Interviewer: The target is a DUF6894 family protein from Methylobacterium planeticum, possibly just one domain: MPRYYFDLYAGGRTIRDDCGTELPDLKQAGERAIGALADHAQASSPNAPFAGSVTVRDADGGKLMTADMLLRSERRQA

The starting design is an antibody Fv: VH: QVQLVQSGSELKKPGASVKVSCKASEYTFTDFFINWVKQAPGQGFEWMGWISIKTGILTYAQGFTGRFVFSLDTSVSTAYLQISSLKAEDTATYYCANFDYTRGDYWGQGTTVTVSS VL: DVVMTQTPPSLPVNPGEPASISCRSSQSLREILGGTFLHWYLQKPGQSPQLLIYKVSKRASGVPDRFSGSGSGTDFTLKISWVEAEDVGVYFCSQDQGFPPTFGGGTKLEIK

Co-folded model of the target and the binder:
């Protein structure tokens, strides 16, 4: 199975993945990246904006995809 | 190896302004957050907020939404903290920091702002 | 906000003795992807903080193996198996898993 590396840029910090995870394909790596963003967003306060990004890399350091998440509130008129 | 070098300490009067600089010495100035942290004399740390160098998106902690402004000048790899209408309670050491645990944190040396009449 | 409570606030030790510092979070710091984001810093007199332990138990680069971290949930511990004179300073725990990042009140380690 290919090994994927997940670098997280969220909440004012960088979390580099030196270990990696063996996953069957990029689809599953993408799902894991979204899950990581969701975990970090869920830990955040709902009253503050959240900005986060995960870069998925292959074993050679090649960037395969980026998942981005922006959370903000928008007041709507009734 | 990244270093964050801050501007020198300042003595100010109430009502004045101060602008603290934080220069990254060697960097791809992308995918990088600058956090600002306050330490009042003899006290612990209070996170003030961050600015994303990649996107320009920023967040202020609740107590720092008024007189405090974060900015960037990417042409000289420098982040700024500006504090206007200085009050005595702003007397503190201010740190800029990048939190990157796998390569170690990078903290500036701190800039002490003293506000006294 | 996640409140981080450190004990003790002051910790006098003799050189060569072990030391232990406790940090309790007001909310559980459950493991998320990448780990549990609870860290330990040392601020030596007149210096900026330096990272000792990140993600509960991982030693930062250049940190001697006499420093160790452990814990889960709400209870976390920093241990020094053998205190040396250079260990003097204020130790802080921090979390940056929840928003906003927060710090413990500090533990001043002193040589008796």
């Amino acid at each position: 199975m290919p090994r994927y590396y997940f670098d997280l840029y969220a909440g004012g910090r960088t979390i580099r993945d030196d270990c990696g995870t063996e996953l069957p394909d990029l689809k599953q790596a993408g799902e894991r990246a979204i899950g990581a963003l969701a975990d970090h967003a869920q830990a955040s306060s709902p009253n503050a904006p959240f900005a986060g990004s995960v870069t998925v890399r292959d074993a050679d350091g090649g960037k395969l995809m980026t998942a981005d998440m922006l959370l903000r509130s928008e007041r709507r008129q009734a | 190896q990244v270093q964050l070098v801050q501007s020198g300490s300042e003595l100010k009067k109430p009502g004045a302004s101060v602008k603290v600089s934080c220069k990254a010495s060697e960097y791809t100035f992308t995918d990088f957050f600058i956090n600002w942290v306050k330490q009042a004399p003899g006290q612990g740390f209070e996170w003030m907020g961050w600015i994303s160098i990649k996107t320009g998106i920023l967040t202020y902690a609740q107590g720092f939404t008024g007189r405090f402004v974060f900015s960037l000048d990417t042409s000289v790899s420098t982040a700024y903290l500006q504090i206007s209408s200085l009050k005595a309670e702003d007397t503190a050491t201010y740190y800029c920091a990048n939190f990157d645990y796998t390569r170690g944190d990078y903290w500036g040396q701190g800039t002490t702002v003293t506000v006294s009449s | 906000d996640v409140v981080m409570t450190q004990t003790p606030p002051s910790l006098p030790v003799n050189p060569g003795e072990p030391a232990s510092i406790s940090c309790r979070s007001s909310q559980s710091l459950r493991e998320i992807l990448g780990g549990t984001f609870l860290h330990w810093y040392l601020q030596k007199p007149g210096q900026s903080p330096q990272l000792l332990i990140y993600k509960v138990s991982k030693r930062a680069s250049g940190v001697p193996d006499r420093f160790s971290g452990s814990g889960s949930g709400t209870d976390f511990t920093l241990k020094i198996s053998w205190v040396e004179a250079e260990d003097v300073g204020v130790y802080f725990c921090s979390q940056d898993q929840g928003f906003p990042p927060t710090f413990g009140g500090g533990t001043k380690l002193e040589i008796k």

How does it sit?

Designer: It has no reliable predicted placement on the target. All structures and binding outcomes here come from computation, not measurement. Binder residues are marked VH or VL and numbered sequentially along each chain.

Interviewer: Is VH W50N + VL D96Y + VL G98V harmful or helpful?

Designer: Harmful, by the prediction. CDR-H2 loses a large aromatic, while CDR-L3 loses a charge and gains bulk. Neither design has a trustworthy pose, so contacts cannot explain the decline.

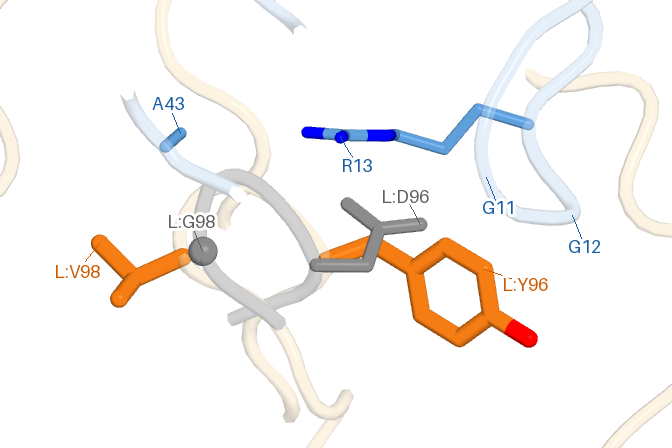
VL D96Y + G98V near target Gly11, Gly12, Arg13 and Ala43, with old side chains gray, new ones orange and target residues blue. Throughout, dashed lines are the polar contacts of just the one model drawn; the description keeps to bonds found in a majority of the models.

Interviewer: Does the VH D31N + VH R103M + VL F99Y variant hold on as well as before?

Designer: Yes, about as well, in the model. Removing charges from CDR-H1 and CDR-H3 and adding a hydroxyl to CDR-L3 leaves the placement unresolved.

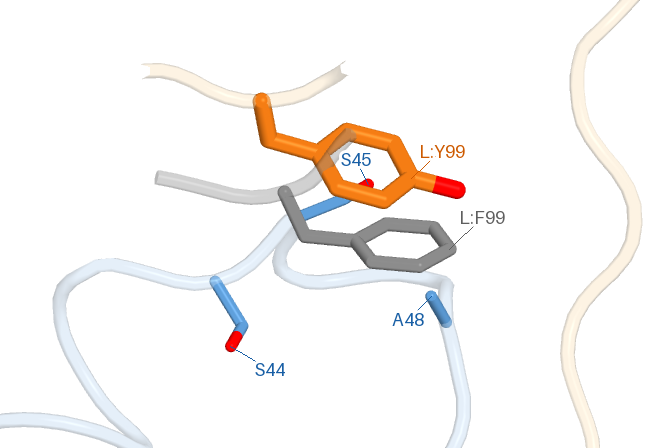
VL F99Y near target Ser44, Ser45 and Ala48.

Interviewer: Give me a call on VL I32V: keep, cut, or indifferent?

Designer: Indifferent; predicted binding is flat. This CDR-L1 side chain shrinks by one carbon, and the antibody still doesn't settle.

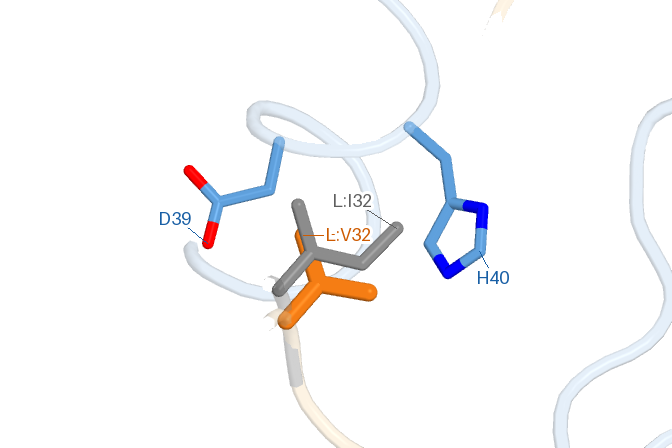
VL I32V near target Asp39 and His40.

Interviewer: Does VH F33Y + VH F99D + VL G98P hurt or help?

Designer: It hurts predicted binding. CDR-H1 gains a hydroxyl, CDR-H3 trades a ring for an acid, and CDR-L3 stiffens. Without a dependable pose, the cause is unclear. The starting design remains the parent sequence.

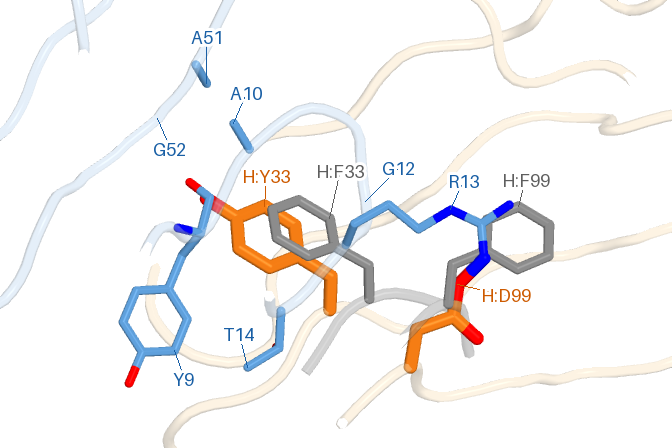
VH F33Y + F99D near target Tyr9, Ala10, Gly12, Arg13 and Thr14.

Interviewer: With VH F32H + VH S52D + VH T102S, is the hold as good?

Designer: Yes, and predicted to be far better. A defined pose appears, although the changed residues contribute little contact. VH His32 grazes target Thr14 and Arg16, VH Ser102 brushes target Arg16 and Asp18, and VH Asp52 has no consistent partner. They may help indirectly by shaping the loops, but none can be singled out. This becomes the parent sequence.

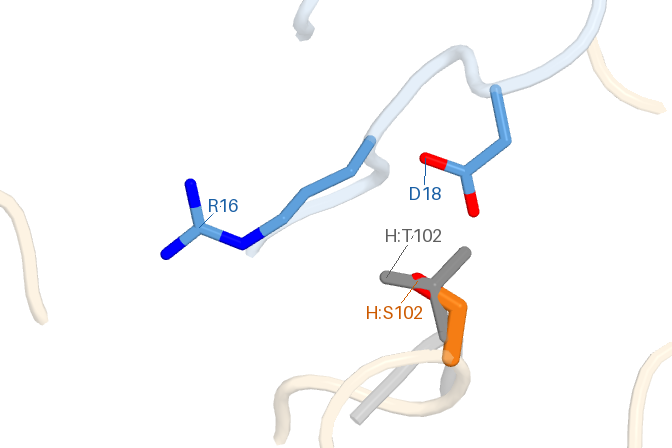
VH T102S near target Arg16 and Asp18.

Interviewer: Keep, cut, or indifferent on VH N35Q + VH F99D + VL I32N + VL L33V?

Designer: Cut; predicted binding falls sharply and the pose is lost. In the parent sequence, VH Asn35 hydrogen-bonds to the backbone of target Gly12, and VH Phe99 rests against target Arg13. VL Ile32 and Leu33 lie along the target helix spanning Ala36 to Ala43. Both patches are altered together, so the blame can't be divided.

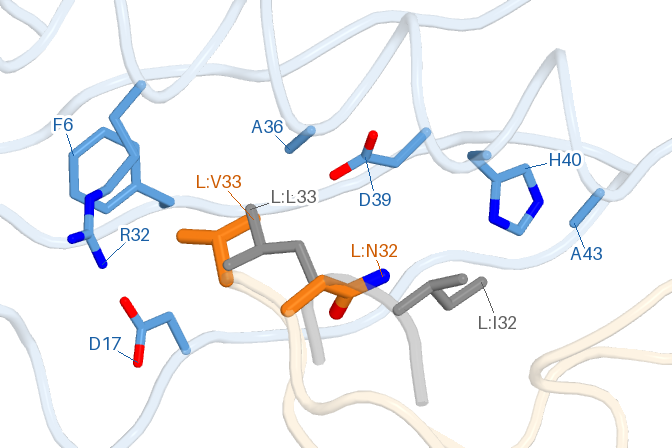
VL L33V + I32N near target Ala36, Asp39, His40 and Ala43.

Interviewer: Is VH S102D + VL R30G + VL I32P + VL G98I harmful or helpful?

Designer: Harmful, the model suggests. VH Asp102 now leans on target Arg16, but VL Arg30's salt bridge to target Asp39 and hydrogen bond to Gln42 disappear. VL Pro32 loses isoleucine's helix packing, and VL Ile98 finds no lasting contact. The weaker grip on the helix plausibly outweighs the gains.

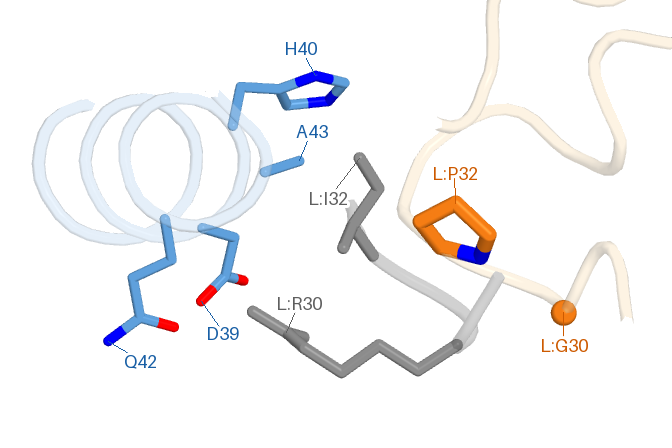
VL I32P + R30G near target Asp39, His40, Gln42 and Ala43.

Interviewer: Does VH F33L + VH R103W + VL I32V + VL L33F hold on as well?

Designer: No, its predicted hold is far weaker. VH Leu33 misses target Tyr9 and Ala10, which phenylalanine covers. VH Trp103 cannot keep arginine's salt bridge to target Asp18, and VL Val32 touches only Asp39 on the target helix. VL Asp96 also loses its salt bridge to target Arg13. VL Phe33 reaches more of the target, apparently without compensating.

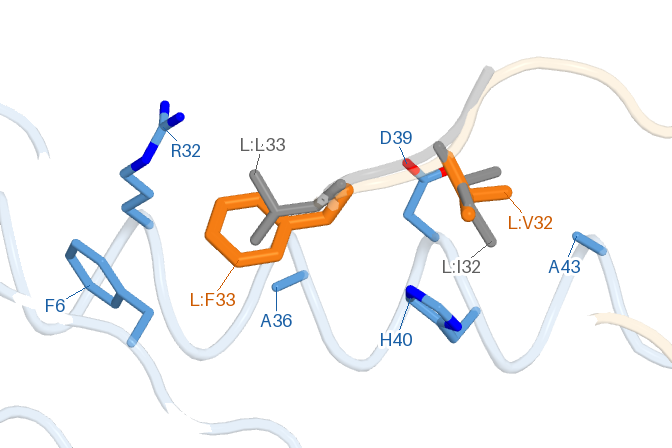
VL L33F + I32V near target Phe6, Arg32, Ala36, Asp39 and His40.

Interviewer: Your call on VH N35I + VH R103K + VL G98L?

Designer: Cut; modelled binding is much worse, and the placement becomes uncertain. VH Ile35 has no side-chain amide to bond with target Gly12. VH Lys103 keeps the charge but not arginine's shape, and VL Leu98 adds bulk near target Ala43 and Ser44. Any could be responsible.

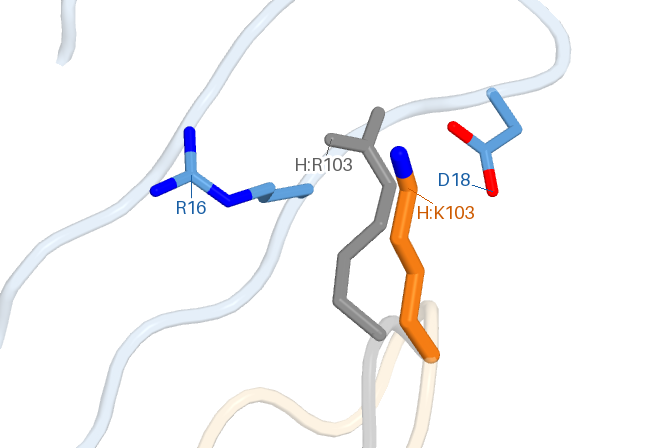
VH R103K near target Arg16 and Asp18.

Interviewer: Harmful or helpful: VH D31V + VH H32Y + VH W50N + VL I32N?

Designer: Very harmful, as predicted binding goes, with no credible pose left. VH Asp31 and His32 make only glancing contacts in the parent sequence, whereas VH Trp50 covers target Gly11 and Gly12, and VL Ile32 meets the helix. Glycines expose backbone that suits a flat ring, so losing tryptophan is one possible cause.

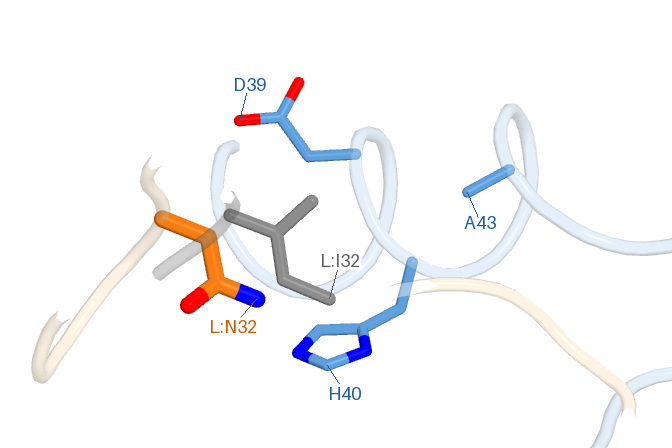
VL I32N near target Asp39, His40 and Ala43.

Interviewer: Does VH F99H hold the target as well as before?

Designer: Yes, and better, according to the prediction. Like phenylalanine, this CDR-H3 histidine lies against target Arg13 and makes a backbone-to-backbone hydrogen bond with Thr14. Unchanged contacts don't explain the gain, though a smaller, more polar ring may suit that spot. It carries forward into the parent sequence.

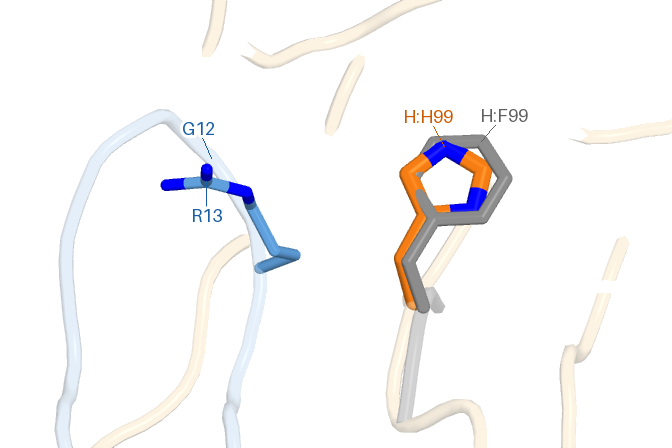
VH F99H near target Gly12 and Arg13.

Interviewer: Keep, cut, or indifferent on VL R30V?

Designer: Cut; predicted binding worsens. Valine cannot replace arginine's salt bridge to target Asp39. Nearby, VL Ile32 slips off target Ala43 and VL Leu33 loses its backbone bond to Asp39. As with the glycine design, this suggests the target's acid favors a positive partner.

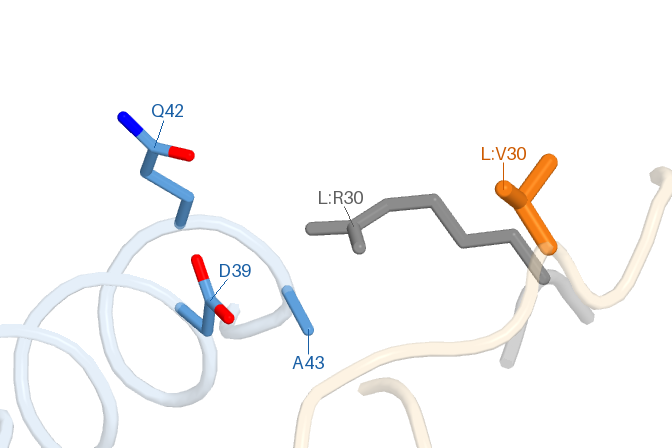
VL R30V near target Asp39, Gln42 and Ala43.

Interviewer: Is VL I32S + VL Q97R + VL F99S + VL P101H harmful or helpful?

Designer: Helpful, the model indicates, and the pose shifts. VL Ser32 trades broad helix packing for hydrogen bonds to target Asp39. VL Arg97, replacing a glutamine with only faint contacts, takes over the Asp39 salt bridge from VL Arg30.

VL Ser99 gives up phenylalanine's contact with target Ala48 to bond with the Ala43 backbone and touch Ser44. VL His101 bonds to the backbone of target Gly11, where proline has no steady contact. These polar matches plausibly help as a group, and all four join the parent sequence.

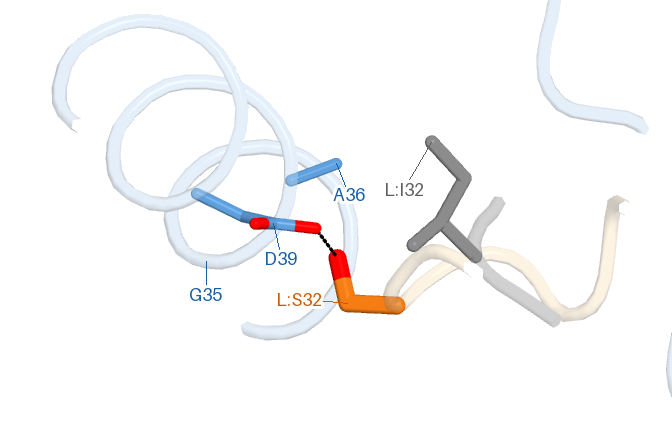
VL I32S near target Gly35, Ala36 and Asp39, with the old binder laid onto the new pose.

Interviewer: Does VH K54N hold on as well?

Designer: Yes, about equally in the model. Asparagine loses lysine's packing against target Tyr9, while VH Ile57 moves from target Pro49 to Leu70. That lysine contact seems dispensable, but with no gain, the parent sequence stays.

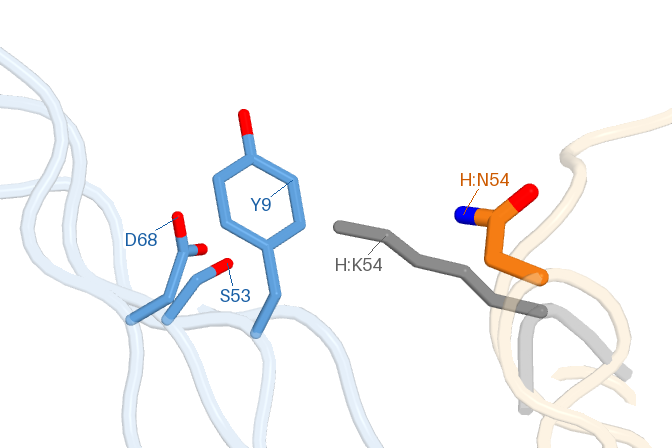
VH K54N near target Tyr9, Ser53 and Asp68.

Interviewer: What is your call on VL F37G?

Designer: Cut; predicted binding drops. This CDR-L1 ring sits between target Leu8, Arg13 and Ile15 on the strands and His40 on the helix. Glycine probably leaves a gap. VH Tyr101 also loses target Ile15, and VL Lys58 its salt bridge to target Asp18. A new bridge from VL Glu31 to target Arg13 doesn't make up for it.

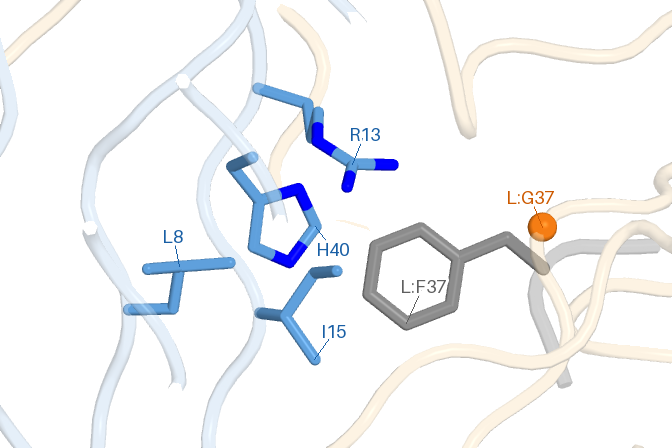
VL F37G near target Leu8, Arg13, Ile15 and His40.

Interviewer: Does VL E31D hurt or help?

Designer: Neither, in the prediction. The shorter acid still touches and hydrogen-bonds to target His40, and still sits near the like-charged Asp39. VL Leu33 loses a backbone bond to target Arg32 at no evident cost. The change isn't retained.

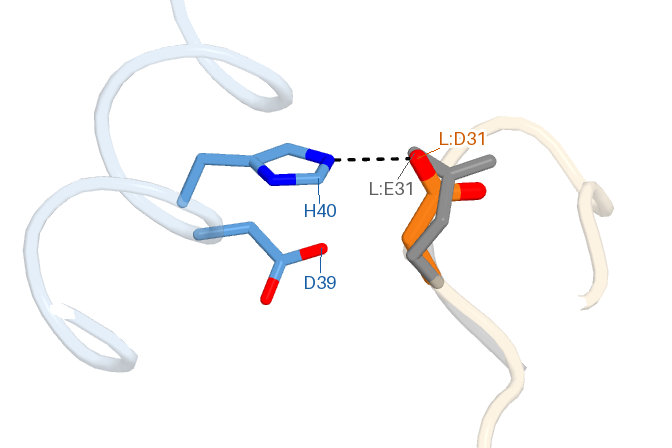
VL E31D near target Asp39 and His40.

Interviewer: Does VH I57V + VH L58T + VL E31D hold on as well?

Designer: Yes, the predicted hold is much the same. VH Val57 keeps target Pro49 and adds Ala51, VH Thr58's light touch moves from target Ala48 to Pro49, and VH Thr59 gains a bond to that proline's backbone. VL Asp31 behaves as it does alone. This CDR-H2 edge seems tolerant, and the parent sequence stands.

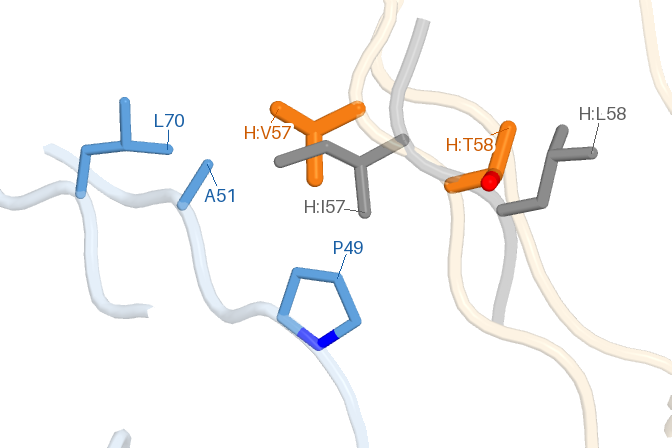
VH I57V + L58T near target Pro49, Ala51 and Leu70.

Interviewer: Which design is best overall?

Designer: The one carrying VH F32H + S52D + F99H + T102S and VL I32S + Q97R + F99S + P101H: VH: QVQLVQSGSELKKPGASVKVSCKASEYTFTDHFINWVKQAPGQGFEWMGWIDIKTGILTYAQGFTGRFVFSLDTSVSTAYLQISSLKAEDTATYYCANHDYSRGDYWGQGTTVTVSS VL: DVVMTQTPPSLPVNPGEPASISCRSSQSLRESLGGTFLHWYLQKPGQSPQLLIYKVSKRASGVPDRFSGSGSGTDFTLKISWVEAEDVGVYFCSQDRGSPHTFGGGTKLEIK

It has a confidently modelled interface and far better predicted binding than the start.

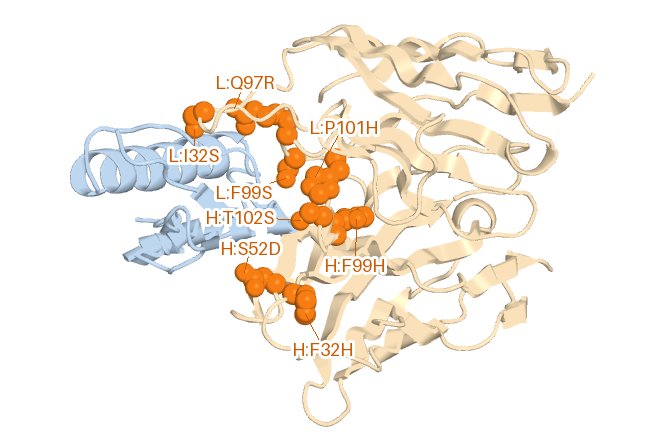
The whole final complex, with the target pale blue, the binder pale orange and side chains that differ from the start as orange spheres.

Interviewer: What does this target want from a binder?

Designer: The predictions favor gripping two neighboring surfaces. Along target Tyr9 to Ile15, they favor rings: VH Phe33, Trp50, His99 and Tyr101, with VL Phe37 reaching across to the helix. The exposed backbone of target Gly11 and Gly12 takes hydrogen bonds from VL His101 and VH Asn35, while target Tyr9 bonds with VH His32 and Asp52. Charges pair up too: VL Asp96 with target Arg13, VH Asp100 with target Arg16, and VL Lys58 with target Asp18.

On the helix, they favor a positive partner for target Asp39, here VL Arg97, with small polar side chains at VL Ser32 and Ser99 and hydrophobic packing from VL Leu33. Much of this rests on contacts and grouped changes, so individual contributions are uncertain.

VH positions 54, 57 and 58 tolerate the changes tried, and VL position 31 accepts either acid. The single changes show most clearly what to avoid: stripping the ring from VL Phe37, or leaving target Asp39 without a salt bridge.